# Mutating a nanobody against a bacterial RidA family protein

The surface that this nanobody covers, on a RidA family protein from Pseudomonadota, is mostly helical. One helix presents acidic, polar and basic side chains along with an isoleucine. A second adds a lysine and an arginine, and a loop at the edge supplies an aspartate.

Target sequence: MNTRYIEPTANFHRAVVKDSLAFISGLVADDGNASVEIQTDQVLSKLERQLQVIGSGLDDVLSATIFLTDMSKKPAMNEVWRKRFTPDRLPARATIGVSDLDGPYLIEVTAIAVCKGG

Starting nanobody: QVQLVESGGGLVQAGGSLRLACIASGRTSSLGYMAWFRQAPGKEREFVAAIRLDVDITYYGESVKGRFTISRDNAKNTVYLQMNRLKPEDTAVYFCAALLNIYKNPSKPENYDFWGQGTQVTVSS

Predicted complex (target, then binder):
Amino acid sequence: MNTRYIEPTANFHRAVVKDSLAFISGLVADDGNASVEIQTDQVLSKLERQLQVIGSGLDDVLSATIFLTDMSKKPAMNEVWRKRFTPDRLPARATIGVSDLDGPYLIEVTAIAVCKGG
Amino acid sequence: QVQLVESGGGLVQAGGSLRLACIASGRTSSLGYMAWFRQAPGKEREFVAAIRLDVDITYYGESVKGRFTISRDNAKNTVYLQMNRLKPEDTAVYFCAALLNIYKNPSKPENYDFWGQGTQVTVSS
Repeated sequence: MNTRYIEPTANFHRAVVKDSLAFISGLVADDGNASVEIQTDQVLSKLERQLQVIGSGLDDVLSATIFLTDMSKKPAMNEVWRKRFTPDRLPARATIGVSDLDGPYLIEVTAIAVCKGG
Repeated sequence: QVQLVESGGGLVQAGGSLRLACIASGRTSSLGYMAWFRQAPGKEREFVAAIRLDVDITYYGESVKGRFTISRDNAKNTVYLQMNRLKPEDTAVYFCAALLNIYKNPSKPENYDFWGQGTQVTVSS
């Protein structure tokens, strides 16, 4: 009753909501050939849209995990990240280097956020 | 239903500067990005710079990064391109463009909804 499964795919849901917590599946950019800056902004915009569907927003993100295929691009990613979040509401975060994100993608982000009951 | 008018183009010597302006009119409140593209004779339209209007995040093409700056006025109807340390290879027609959908890649000209008529920039050696 208090678990909602949102936007099914063949292998997962885009979001699962339990009580006041939303678990957001990993998101990649719409254009994997774009620069890491553009890919980061697209990922955060997709995250924001997904959170808005459940009555939440970027300021409600508690935890984020970032996967990068090239850790030398972390400073460029951070530059965009800092512009999208309120400085006093930056989420807990891990950034992890990986060898591949299934195609041309440079960044993937998953997140846990608070939402209004439901 | 957005009109874009560019101005500020002209002839300048290498090493010089120009400032382009793009004035947007019509239903501008829904614009996601405004951007500059350029096209030299015989070449494809090249991404120069974009600004995401709701968050003021800017993006630059590699050939202009560090030399050009995109900015906007507080009314958000005018976008500027400050072009410094100009080179002959910057010679092109510069187009202002606007993109409604923030979920599209702003560096791709095919994603843009509205285009200006262009303004010529010529950099002489």

Residues are numbered sequentially along each chain, not by an antibody convention. All the structures and binding outcomes here are computed, and none comes from an experiment.

In the starting complex, the nanobody's Y33 (CDR1), R52 and Y59 (both CDR2) converge on the target's D41. The binder's V55 and I57 lie against the second helix. From CDR3, Y103 covers the target's S45, K46 and R49, N105 meets D31, and P106 rests on I38.

Each mutant is compared with the parent, meaning the best design up to that point.

## T58A

T58A is predicted to bind better than the starting nanobody. Neither threonine nor alanine at this CDR2 position keeps a steady contact with the target, so the contacts do not explain the gain. An indirect effect on the neighbouring I57 and Y59 is possible. This mutant becomes the parent.

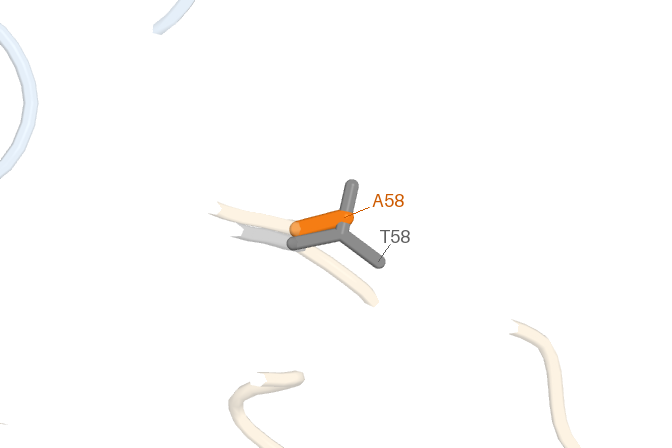
T58A, with no target residue near enough to draw; close-ups show old side chains in gray, new ones in orange and target residues in blue. Here and below, any dashes link polar atoms that lie close in one sampled model; a bond that most other predictions lack is treated as absent in the text.

## I57P + Y59N + N105G

The I57P + Y59N + N105G mutant is predicted to bind far worse, and it has no reliable modelled placement on the target. In the parent, I57 lies against the target's K83 and R84. Y59 covers E37, I38 and D41 and hydrogen-bonds to D41, while N105 touches and hydrogen-bonds to D31.

Proline restricts the backbone, asparagine is much smaller than tyrosine, and glycine has no side chain. Any of these could be responsible. The parent stays.

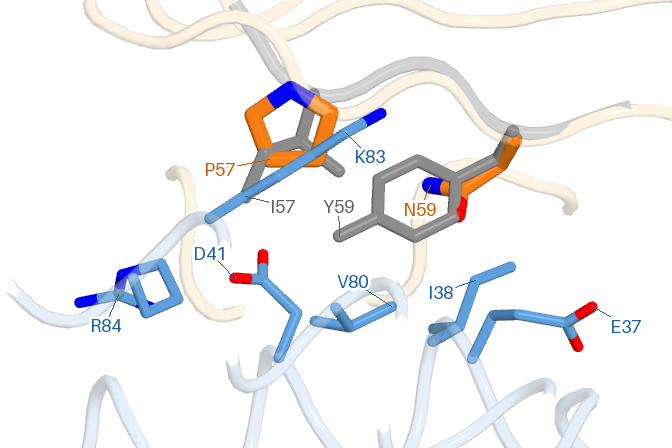
Y59N and I57P, laid onto the parent's pose, near the target's E37, I38, D41, K83 and R84.

## I102L

With I102L, the nanobody is predicted to bind far worse and is not placed with confidence. I102, in CDR3, only grazes the target's S45, which hardly accounts for so large a loss. Leucine branches one carbon farther from the backbone than isoleucine does, so the swap may alter the loop's shape. It is not kept.

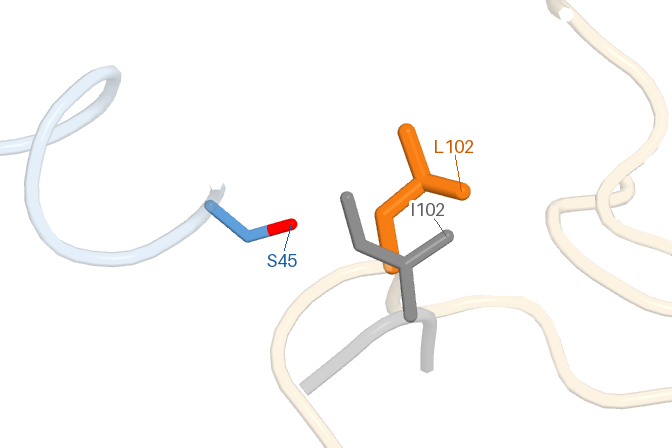
I102L beside the target's S45.

## Y59R + Y103F + N105Q

Y59R + Y103F + N105Q is predicted to bind far worse, leaving no dependable complex to inspect. Arginine puts a flexible, charged chain where the Y59 ring covers the target's E37, I38 and D41. Phenylalanine removes the hydroxyl from Y103, which here rests against S45 and R49. Glutamine lengthens the side chain that bonds to D31. Their effects cannot be separated, and none is carried forward.

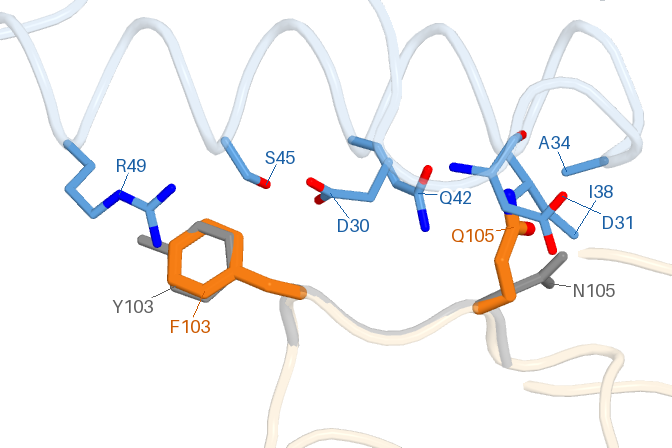
Y103F and N105Q on the parent's pose, with target residues including D30, D31, Q42, S45 and R49.

## R52G + I57Y + Y59H

The combination R52G + I57Y + Y59H is predicted to bind far worse, and its position on the target is uncertain. The parent's R52 forms a salt bridge with the target's D41 and a hydrogen bond with S45, though it also sits near the like-charged R84. Glycine can make neither side-chain bond. Meanwhile, position 57 becomes bulkier and position 59 gets a smaller, more polar ring. No single cause stands out, and the parent is retained.

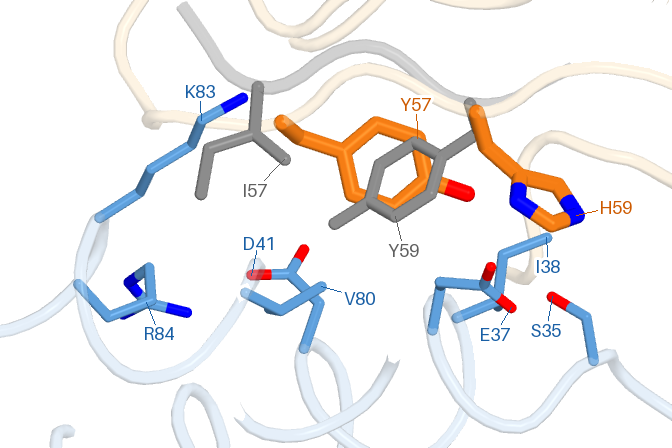
Y59H and I57Y superimposed on the parent's pose, near the target's E37, I38, D41, V80, K83 and R84.

## K104T

K104T is predicted to bind far worse, with no trustworthy binding arrangement. The binder's K104 merely brushes the target's Q42, so direct contact explains little. Threonine removes a charge and adds a branch next to the backbone, which might disturb CDR3. Lysine stays.

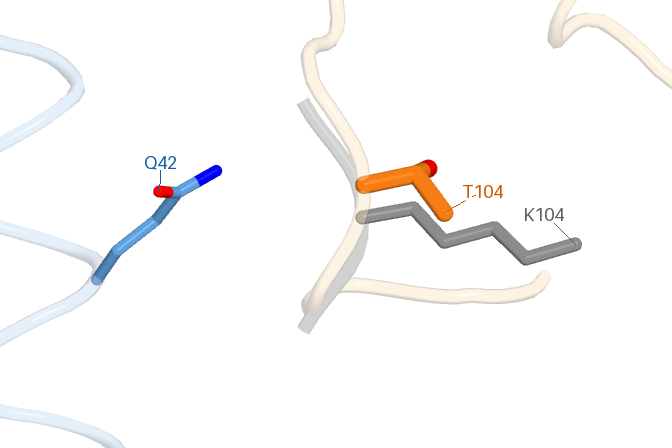
K104T next to the target's Q42.

## I57Y + Y59R + N105V

For I57Y + Y59R + N105V, predicted binding is far worse and no convincing complex emerges. Tyrosine may crowd the target's K83 and R84, arginine replaces the ring over I38, and valine cannot repeat the side-chain hydrogen bonding that asparagine offers D31. These are only candidate explanations, and the mutant is set aside.

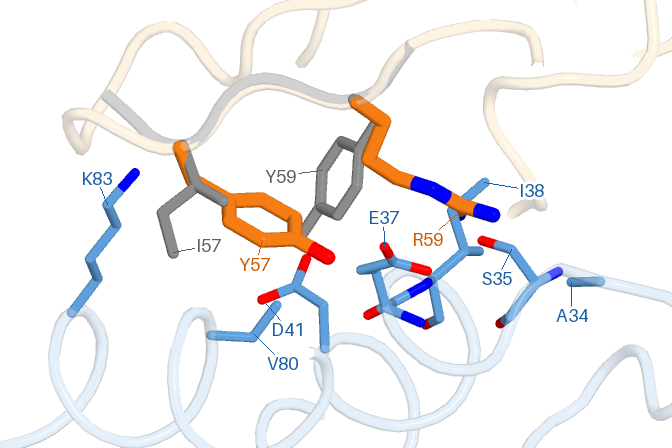
I57Y and Y59R placed on the parent's pose, with target residues including E37, I38, D41, V80 and K83.

## R52Y

On its own, R52Y is predicted to bind far worse and cannot be positioned reliably. Tyrosine cannot reproduce the arginine's salt bridge to the target's D41, and its rigid ring may fit poorly among D41, S45 and R84. The result does not tell us whether charge or shape matters more. R52 remains in the parent.

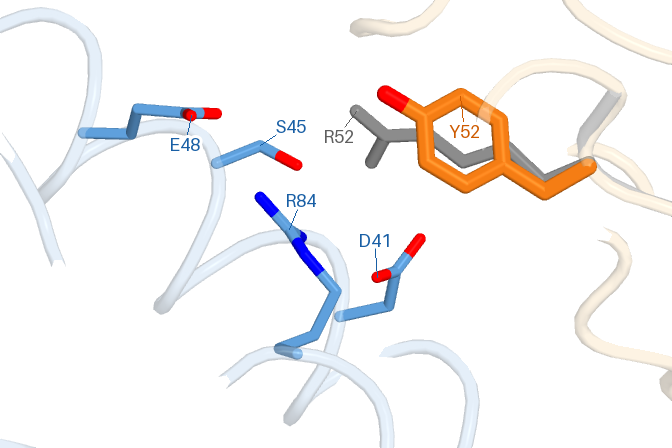
R52Y laid onto the parent's pose, among the target's D41, S45, E48 and R84.

## Y59F

Y59F is predicted to bind far better. The phenylalanine ring still lies against the target's E37, I38 and D41, but the hydrogen bond to D41 disappears with the hydroxyl.

A hydrogen bond is not automatically a net benefit, because both partners must give up water to form it. Here the ring's fit against I38 and the carbon portions of the acidic side chains appears to be what matters, and the hydroxyl may cost more than it returns. The new parent carries T58A + Y59F.

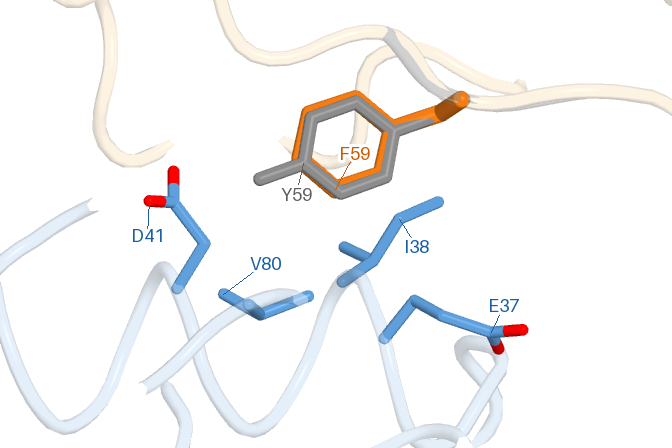
Y59F with the target's E37, I38, D41 and V80.

## Y103L

The Y103L mutant is predicted to bind worse. In this parent, Y103 lies along the target's S45, K46 and R49, hydrogen-bonds to R49 and makes a backbone hydrogen bond to Q42. Leucine keeps the backbone bond and the contact with S45 and R49, but loses both the K46 contact and the R49 hydrogen bond.

A broad ring with a polar tip probably suits these long basic side chains better than a shorter aliphatic group does. Tyrosine is retained.

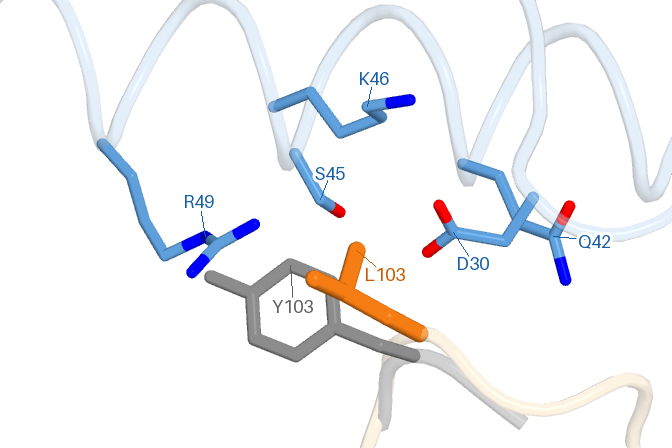
Y103L among the target's D30, Q42, S45, K46 and R49.

## I102L in the F59 background

Made in the current parent, I102L is again predicted to bind far worse. Isoleucine's light touch on the target's S45 gives way to no steady contact at all. Over in CDR2, the binder's V55 also loses its contact with the target's R84, suggesting that the mutation shifts how the whole nanobody sits. The parent is unchanged.

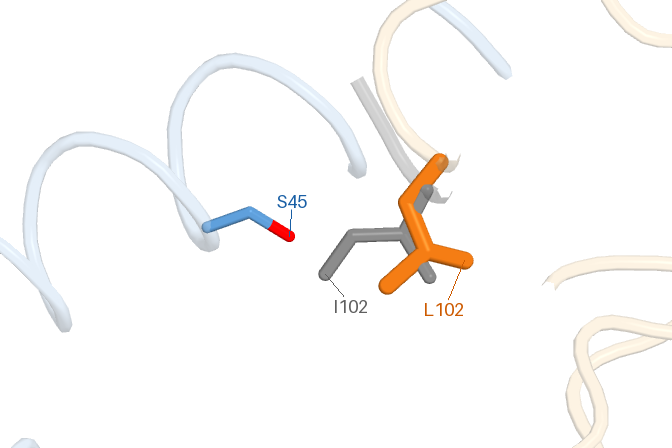
I102L in the F59 background, near the target's S45.

## I57T + F59Y + Y103I

I57T + F59Y + Y103I is predicted to bind far worse, without a credible placement. Threonine offers less nonpolar surface to the target's K83 and R84, tyrosine restores the hydroxyl at 59, and isoleucine removes the ring beside K46 and R49. The single mutants at 59 and 103 make the last two plausible contributors, though their shares are unknown. None is adopted.

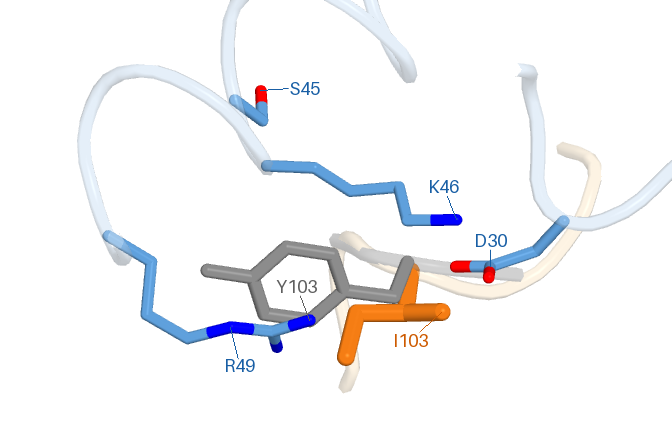
Y103I overlaid on the parent's pose, with the target's D30, S45, K46 and R49.

## F59R

With F59R alone, the design is predicted to bind far worse and has no well-defined position on the target. Arginine might seem a natural partner for the target's E37 and D41, but the parent's ring lies against these residues and the hydrophobic I38. The site apparently values a flat, nonpolar surface above an opposite charge. F59 stays.

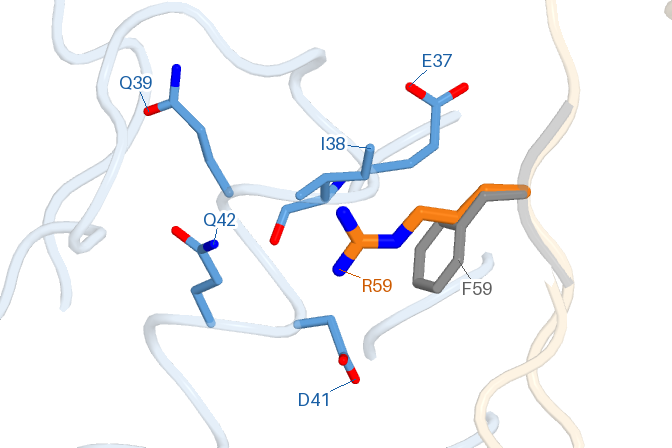
F59R set onto the parent's pose, near the target's E37, I38, Q39, D41 and Q42.

## G32S + R52N + I102L

Together, G32S + R52N + I102L are predicted to bind better. Position 32, in CDR1, has no steady target contact before or after. N52 hydrogen-bonds to the target's D41, giving up arginine's salt bridge and its bond to S45, but also ending the like-charge encounter with R84.

The bonding around the target's Q42 reorganizes. The binder's L102 and K104 gain backbone hydrogen bonds to it, Y33 bonds to it too, and Y103 loses its backbone bond there while gaining contact with the target's D30.

Since I102L alone is unfavorable in both earlier parents, its effect seems to depend on its companions, or else they outweigh it. No single mutation can take the credit. All three pass into the new parent.

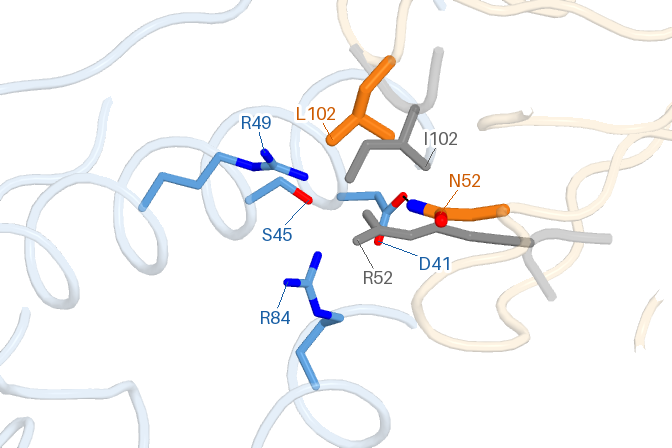
R52N and I102L with the target's D41, S45, R49 and R84.

## D54P + I57L + F59Y

The D54P + I57L + F59Y mutant is predicted to bind far worse, and its placement is unreliable. Proline removes the salt bridge between the binder's D54 and the target's R49 and constrains CDR2. Leucine reshapes the side chain facing K83 and R84, and tyrosine brings back the hydroxyl disfavored earlier. The loss cannot be assigned to one of them, and the parent stands.

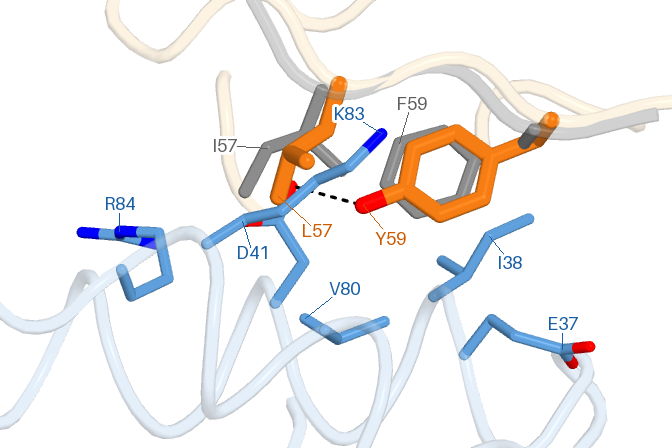
F59Y and I57L near the target's E37, I38, D41, V80, K83 and R84.

## The resulting nanobody

The best design overall carries G32S + R52N + T58A + Y59F + I102L. It is predicted to bind far better than the starting nanobody, and its interface is modelled with confidence.

Final nanobody: QVQLVESGGGLVQAGGSLRLACIASGRTSSLSYMAWFRQAPGKEREFVAAINLDVDIAFYGESVKGRFTISRDNAKNTVYLQMNRLKPEDTAVYFCAALLNLYKNPSKPENYDFWGQGTQVTVSS

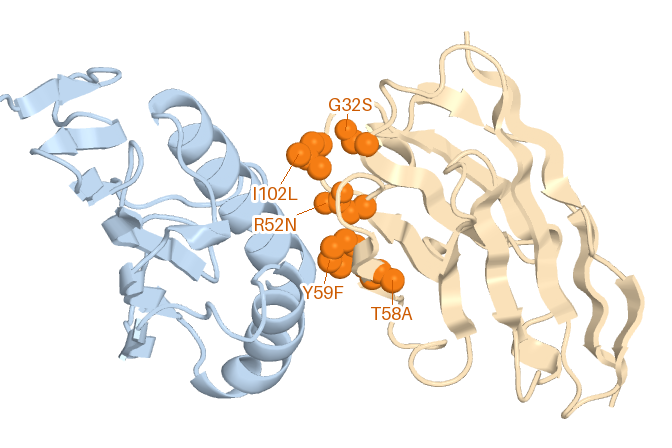
The whole final complex, with the target in pale blue, the binder in pale orange and the side chains that differ from the start as orange spheres.

## What this target wants from a binder

The predictions most clearly favor a nonpolar aromatic ring at binder position 59, over the target's E37, I38 and D41. At 103 they prefer tyrosine to leucine, and in the final design that ring lies against the target's D30 and K46. Alanine is favored over threonine at 58, despite making no steady contact.

The favored polar arrangement has the binder's N52 bonding to D41, with Y33 and backbone bonds from L102 and K104 engaging Q42. S32, N52 and L102 are supported only as a set.

Around this core, the binder's nonpolar V55 and I57 meet the second helix, P106 rests on I38, and the amide-bearing N105 bonds to D31. Salt bridges join the binder's D54 to the target's R49, and framework K65 to E37. These contacts are worth preserving, although none is tested by a single mutation.

The predictions argue against arginine or tyrosine at 59, tyrosine at 52, threonine at 104 and leucine at 102 on its own. They also suggest care with CDR3 residues that scarcely reach the target, since changing one can unsettle the whole modelled complex.